Substitutions in a minibinder against a GNAT acetyltransferase domain

The target is an acetyltransferase (GNAT) domain-containing protein from Pseudomonadota.

Target sequence: MPDLHIVSMADAPRVAEAVAALLQELDPTGHRTATTLFPVVTETLSLQSVTGILATDEKGTAGLVMLNDCAAIYAGGRFGEITELWIRPDLRSQGLASRMLHKVREIGATRGWHRIEVGAPNRATWARTLAFYQREGFAEVGPRLRCLL

Starting binder sequence: SSPREILEFFREVLPEMKEAVEKIENGELENPREVLEQMERIVKRSEIVIDKVDFDTEEEKKIKKELEKILEEMKKYFKEFKKIYKKIKKRRR

All structures and outcomes here are computational predictions, judged at the binding interface, and none is measured.

The first design makes R41→F in the binder's second helix. The starting binder, our parent sequence, has no reliably predicted position on the target, so R41 has no known partners. With this substitution, predicted affinity worsens. An aromatic ring replaces a flexible, charged side chain, but the pose stays uncertain and no contact explains the loss. The parent sequence stays.

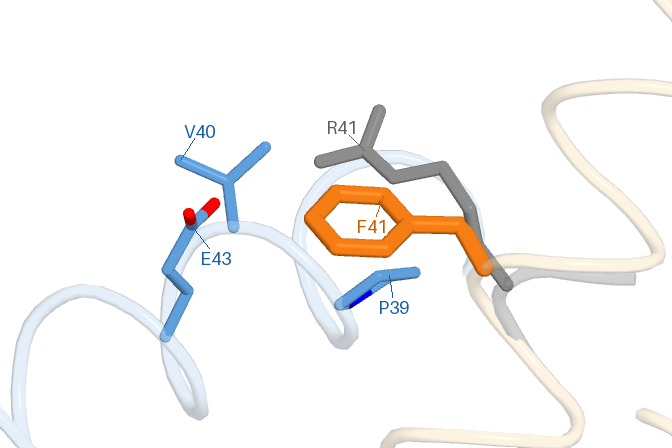
R41→F near target P39, V40 and E43, with the old side chain in gray, the new one in orange and target residues in blue. In every panel, a dashed line is a polar contact in that particular model; the description keeps to bonds found in a majority of the models.

Next is V53→L, in a binder loop, where the valine has no established contacts. The predicted affinity conferred by V53→L about equals that of the parent sequence. Leucine is a little longer and still hydrophobic, and it leaves the pose unresolved. It is not kept.

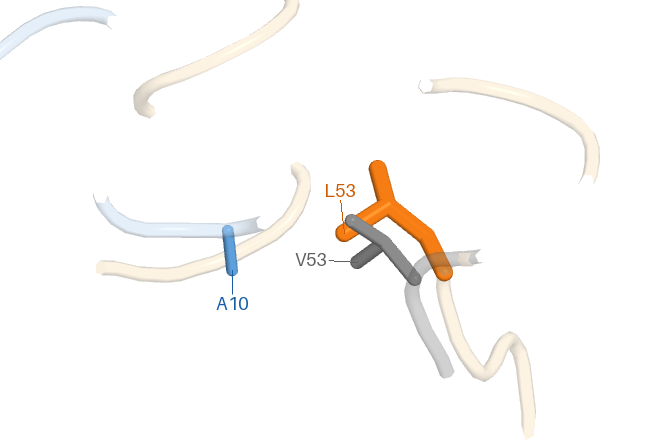
V53→L with target A10.

V53→E puts an acid in place of the same valine. The modelled interface after this substitution is plausibly less stable, and the design is dropped. The pose is again unreliable. Since leucine is tolerated and glutamate is not, we can tentatively infer a preference for a nonpolar side chain here.

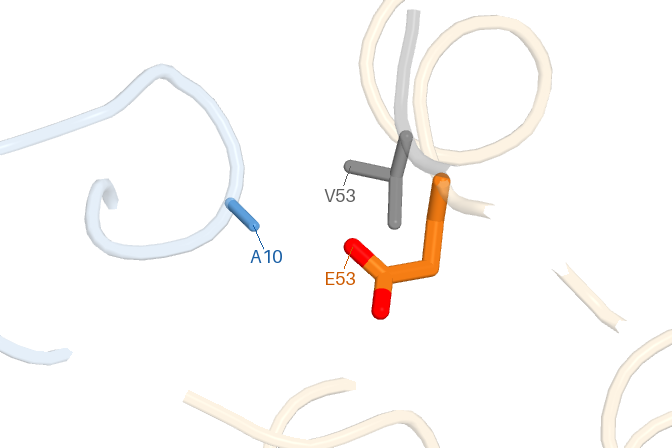
V53→E with target A10.

F9→V changes a phenylalanine in the binder's first helix whose partners are likewise undetermined. For this variant, predicted affinity falls relative to the parent sequence, and F9 stays. No dependable pose emerges. Valine offers less hydrophobic surface and is a poorer helix former, and either could matter.

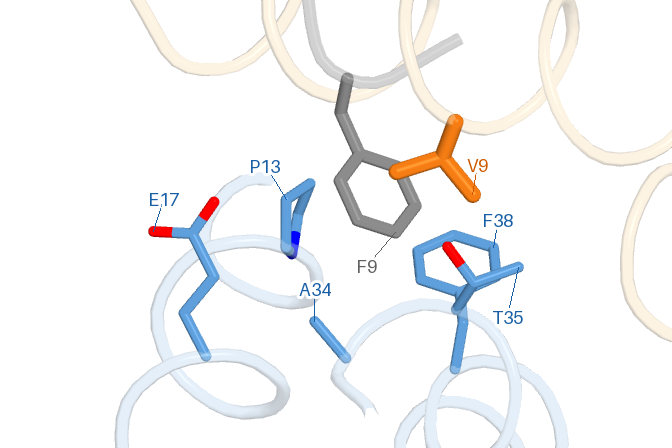
F9→V with target P13, E17, A34, T35 and F38.

F9→A cuts the same side chain back to a methyl group. The variant gives a predicted loss of affinity and is set aside, its pose still uncertain. Alanine favors helices, so the loss of the ring is a likelier common cause of the valine and alanine results than helix propensity.

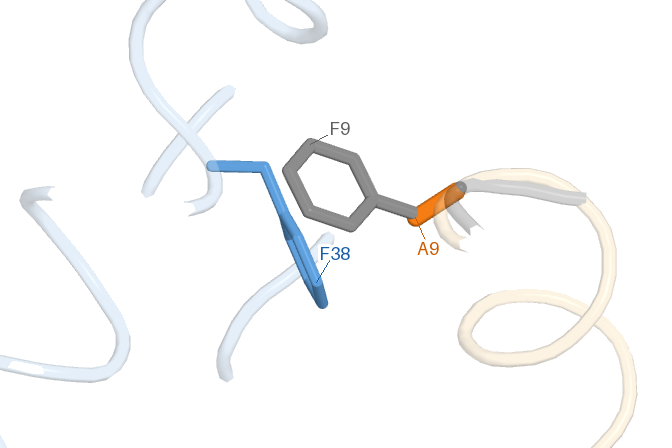
F9→A with target F38, the old binder laid onto the new pose.

R92→N lies near the end of the binder's third helix, at an arginine with no assignable contacts. Predicted affinity is maintained. Removing this positive charge does nothing evident to settle the binder on the target, and the parent sequence is unchanged.

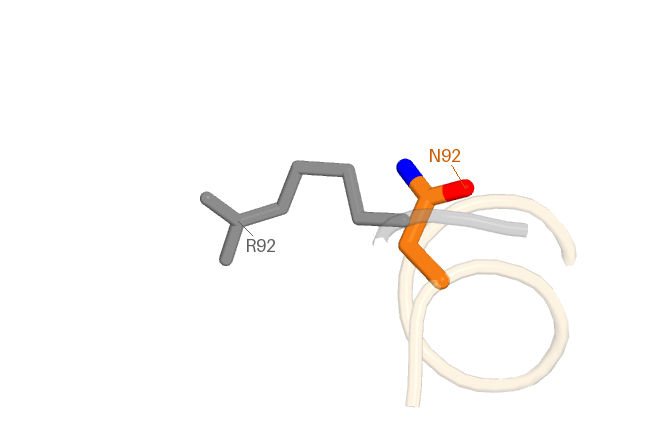
R92→N, with no target residue close enough to draw.

E5→D shortens an acidic side chain in the binder's first helix by one methylene. The glutamate has no established partner. The predicted affinity conferred by E5→D exceeds that of the parent sequence. The binder now adopts a credible pose, in which D5 forms a salt bridge with target R14. The charge is unchanged, so the shorter reach may place the carboxylate better. This design becomes the parent sequence.

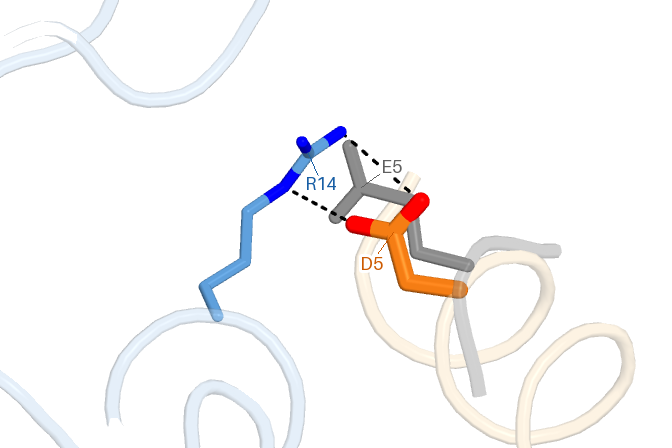
E5→D with target R14.

S46→L changes a serine in the binder's second helix that only grazes target F38. The modelled interface is plausibly much less stable afterward, and the binder loses its defined pose. A nearby aromatic ring might seem to invite a larger hydrophobic partner, but there is probably too little room for leucine. The binder keeps S46.

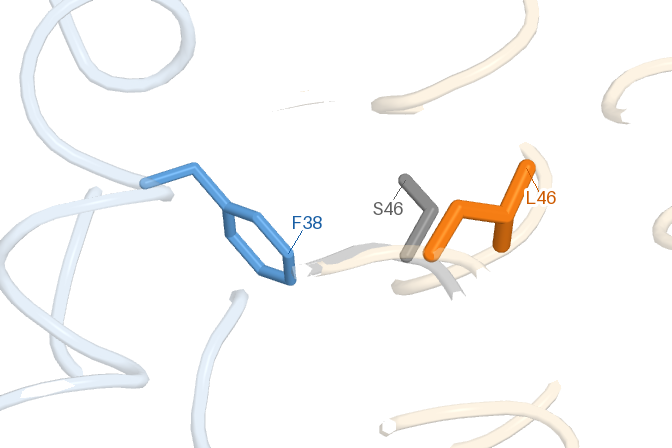
Binder S46→L with target F38.

I42→T introduces a hydroxyl where the binder's isoleucine rests against target P39. For this variant, predicted affinity stays about level. The threonine only brushes target F38 and P39. Meanwhile, binder R45 gains a salt bridge with target E43 but gives up its packing against target F38 and its hydrogen bonds to target T42. These changes may roughly cancel, and the substitution is not kept.

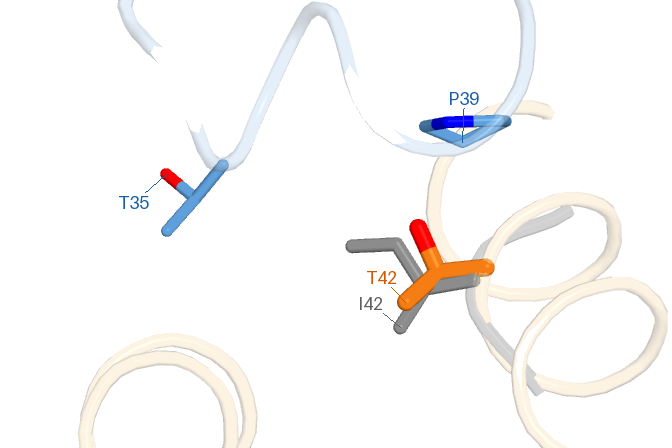
Binder I42→T with target T35 and P39.

R45→D reverses a charge in the binder's second helix. In the parent sequence, the arginine lies against target F38, P39, T42 and E43, and hydrogen bonds to the target's T42, including its backbone, and S46. The variant gives a large predicted loss of affinity, with no reliable pose remaining. Aspartate probably brings a negative charge too near target E43 and suits the nonpolar surface of F38 and P39 poorly. The design is dropped.

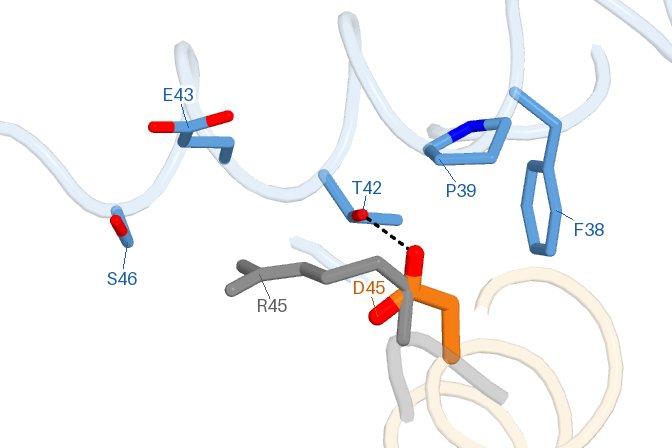
R45→D with target F38, P39, T42, E43 and S46.

F9→W enlarges the binder ring that, in the current parent sequence, nestles against target P13, A34, T35 and F38. Predicted affinity worsens sharply, and the pose becomes uncertain. The indole is probably too bulky for this site. Valine and alanine also fare worse, though in the starting binder, so the site appears to suit something the size of phenylalanine. F9 stays.

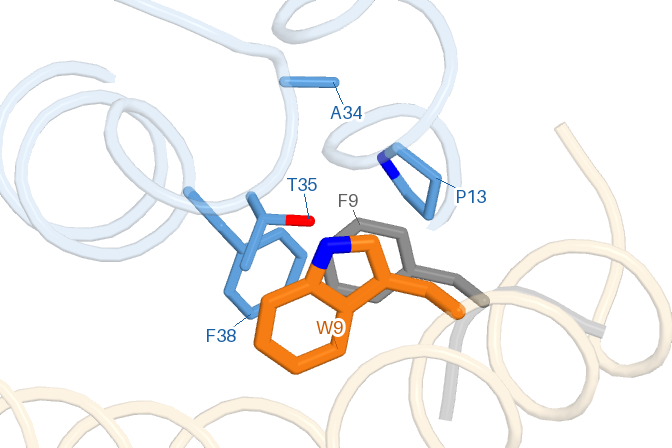
F9→W with target P13, A34, T35 and F38.

I48→V removes a methylene from a residue in the binder's second helix that has no consistent contact with the target. The predicted affinity conferred by I48→V exceeds that of the parent sequence. The valine makes no consistent contact either, so the contacts do not explain the gain. The substitution is carried forward alongside D5.

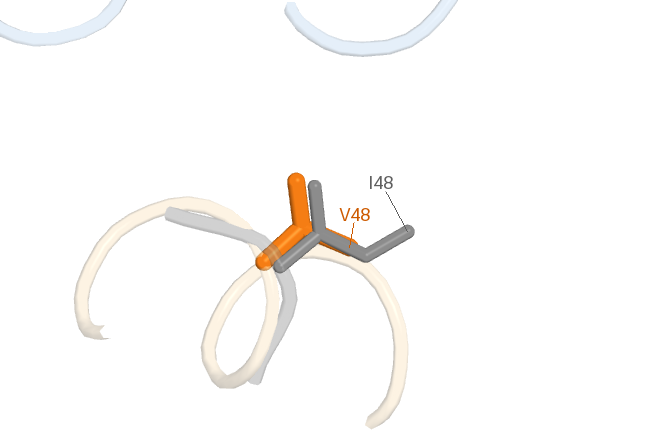
I48→V, with no target residue close enough to draw.

R45→A removes most of the binder arginine that packs against target F38, P39, T42 and E43 and hydrogen bonds to target T42 and S46. The modelled interface after this substitution is plausibly more stable. Alanine gives up the hydrogen bonds but still touches F38, P39 and T42, and binder V48 and V53 now reach target M9. A small, uncharged side chain may let the helix settle closer. This also suggests that the aspartate result reflects what aspartate introduces more than the loss of arginine. The design becomes the parent sequence.

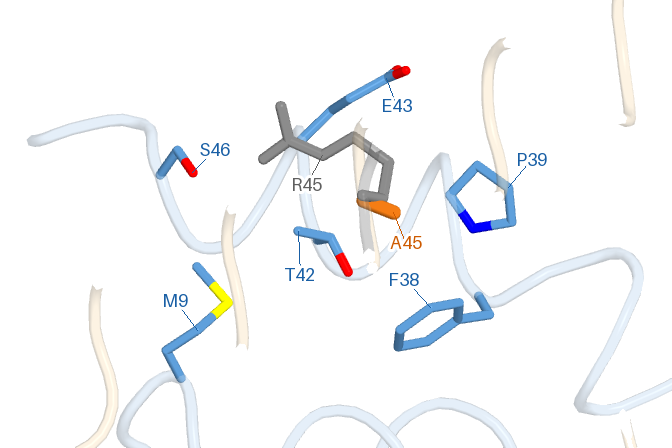
R45→A with target M9, F38, P39, T42, E43 and S46.

R41→A trims the binder arginine one helical turn earlier, which leans on target P39 and forms a salt bridge with target E43. For this variant, predicted affinity rises. Alanine keeps the P39 contact without the salt bridge. An exposed ion pair may contribute little once the cost of ordering a long side chain is paid. Phenylalanine fares worse here in the starting binder, which is consistent with a preference for small size. A41 joins the parent sequence.

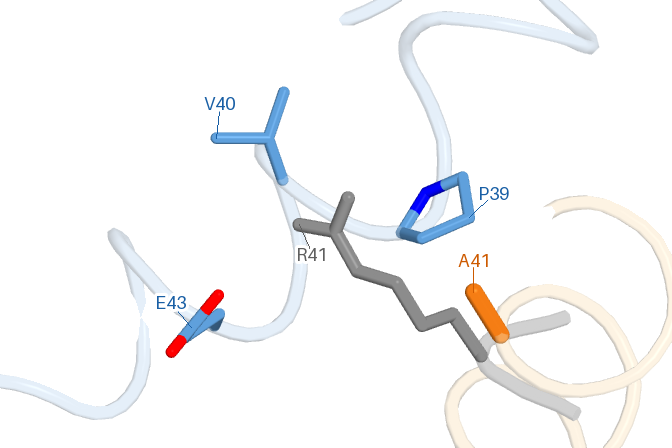
R41→A with target P39, V40 and E43.

E37→D shortens a glutamate in the binder's second helix that makes no lasting contact with the target. The variant is predicted to be about on par with the parent sequence in affinity. Aspartate finds no partner either, which probably explains why the same exchange that helps at binder position 5 does little here. It is not kept.

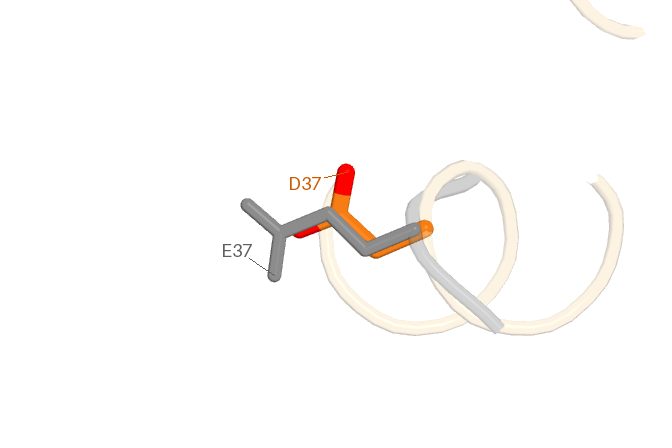
E37→D, with no target residue close enough to draw.

I42→V slightly shrinks the binder side chain resting on target P39. Predicted affinity is maintained, and valine preserves that contact. Together with the threonine result, this suggests that the position accepts several beta-branched side chains. The parent sequence retains I42.

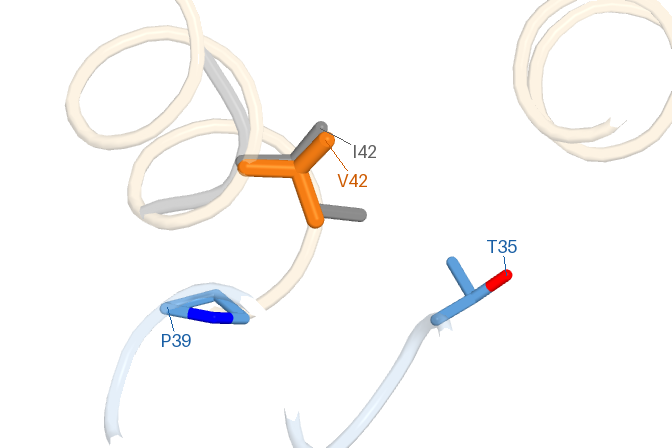
Binder I42→V with target T35 and P39.

I6→T places a polar group in the binder's first helix, where isoleucine packs against target A10 and P13. The predicted affinity conferred by I6→T trails that of the parent sequence. Threonine makes only glancing contact with both residues. Binder S2 trades its packing on target A10 for a hydrogen bond to that residue's backbone, and binder V53 loses contact with target M9. The new bond apparently cannot make up for the looser hydrophobic packing, so I6 stays.

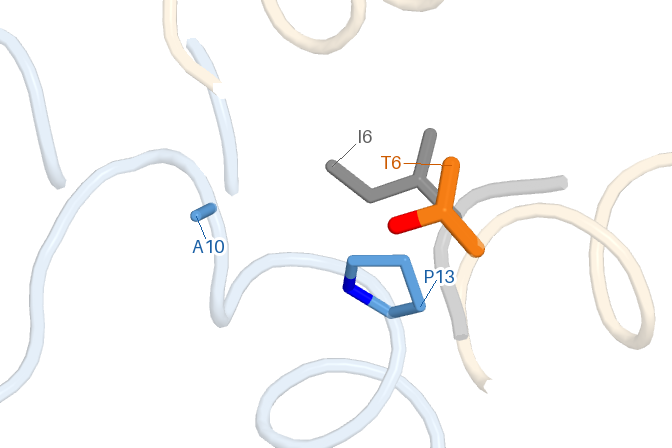
I6→T with target A10 and P13.

The best design overall carries E5→D, R41→A, R45→A and I48→V. Its predicted affinity is far better than that of the starting binder, and its interface is modelled with confidence.

Final binder sequence: SSPRDILEFFREVLPEMKEAVEKIENGELENPREVLEQMEAIVKASEVVIDKVDFDTEEEKKIKKELEKILEEMKKYFKEFKKIYKKIKKRRR

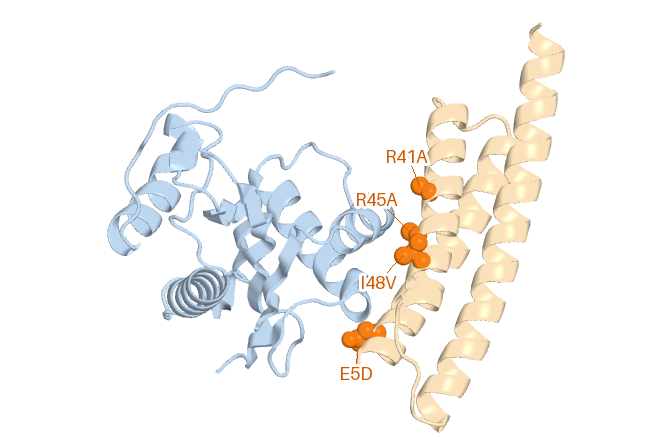
The final complex, with the target in pale blue, the binder in pale orange and the side chains that differ from the start as orange spheres.

The predictions favor a binder that covers the target's largely nonpolar helical surface around M9, A10, P13, A34, F38 and P39. On the binder's first helix, they favor phenylalanine at position 9, against target P13, A34 and F38, and hydrophobic isoleucine at position 6, against target A10 and P13. Aspartate at position 5 adds a salt bridge to target R14.

On the binder's second helix, the predictions favor small side chains: alanine at 41 over target P39, alanine at 45 over target F38, P39 and T42, and serine over leucine at 46. Position 42 tolerates isoleucine, valine or threonine. Binder V48, V49, K52 and V53 gather around target M9, while binder E16 hydrogen bonds to target T35 and binder Q38 to the backbone of target T36. Of these, V49, K52, E16 and Q38 are untested by substitution.

The predictions argue against shrinking or enlarging binder F9, adding bulk at 46, or placing threonine at 6 or an acid at 45. With less certainty, since the poses are unresolved, they also disfavor an aromatic ring at 41 and an acid at 53. Along the second helix, close fit appears to count for more than the hydrogen bonds and salt bridge that the arginines offer.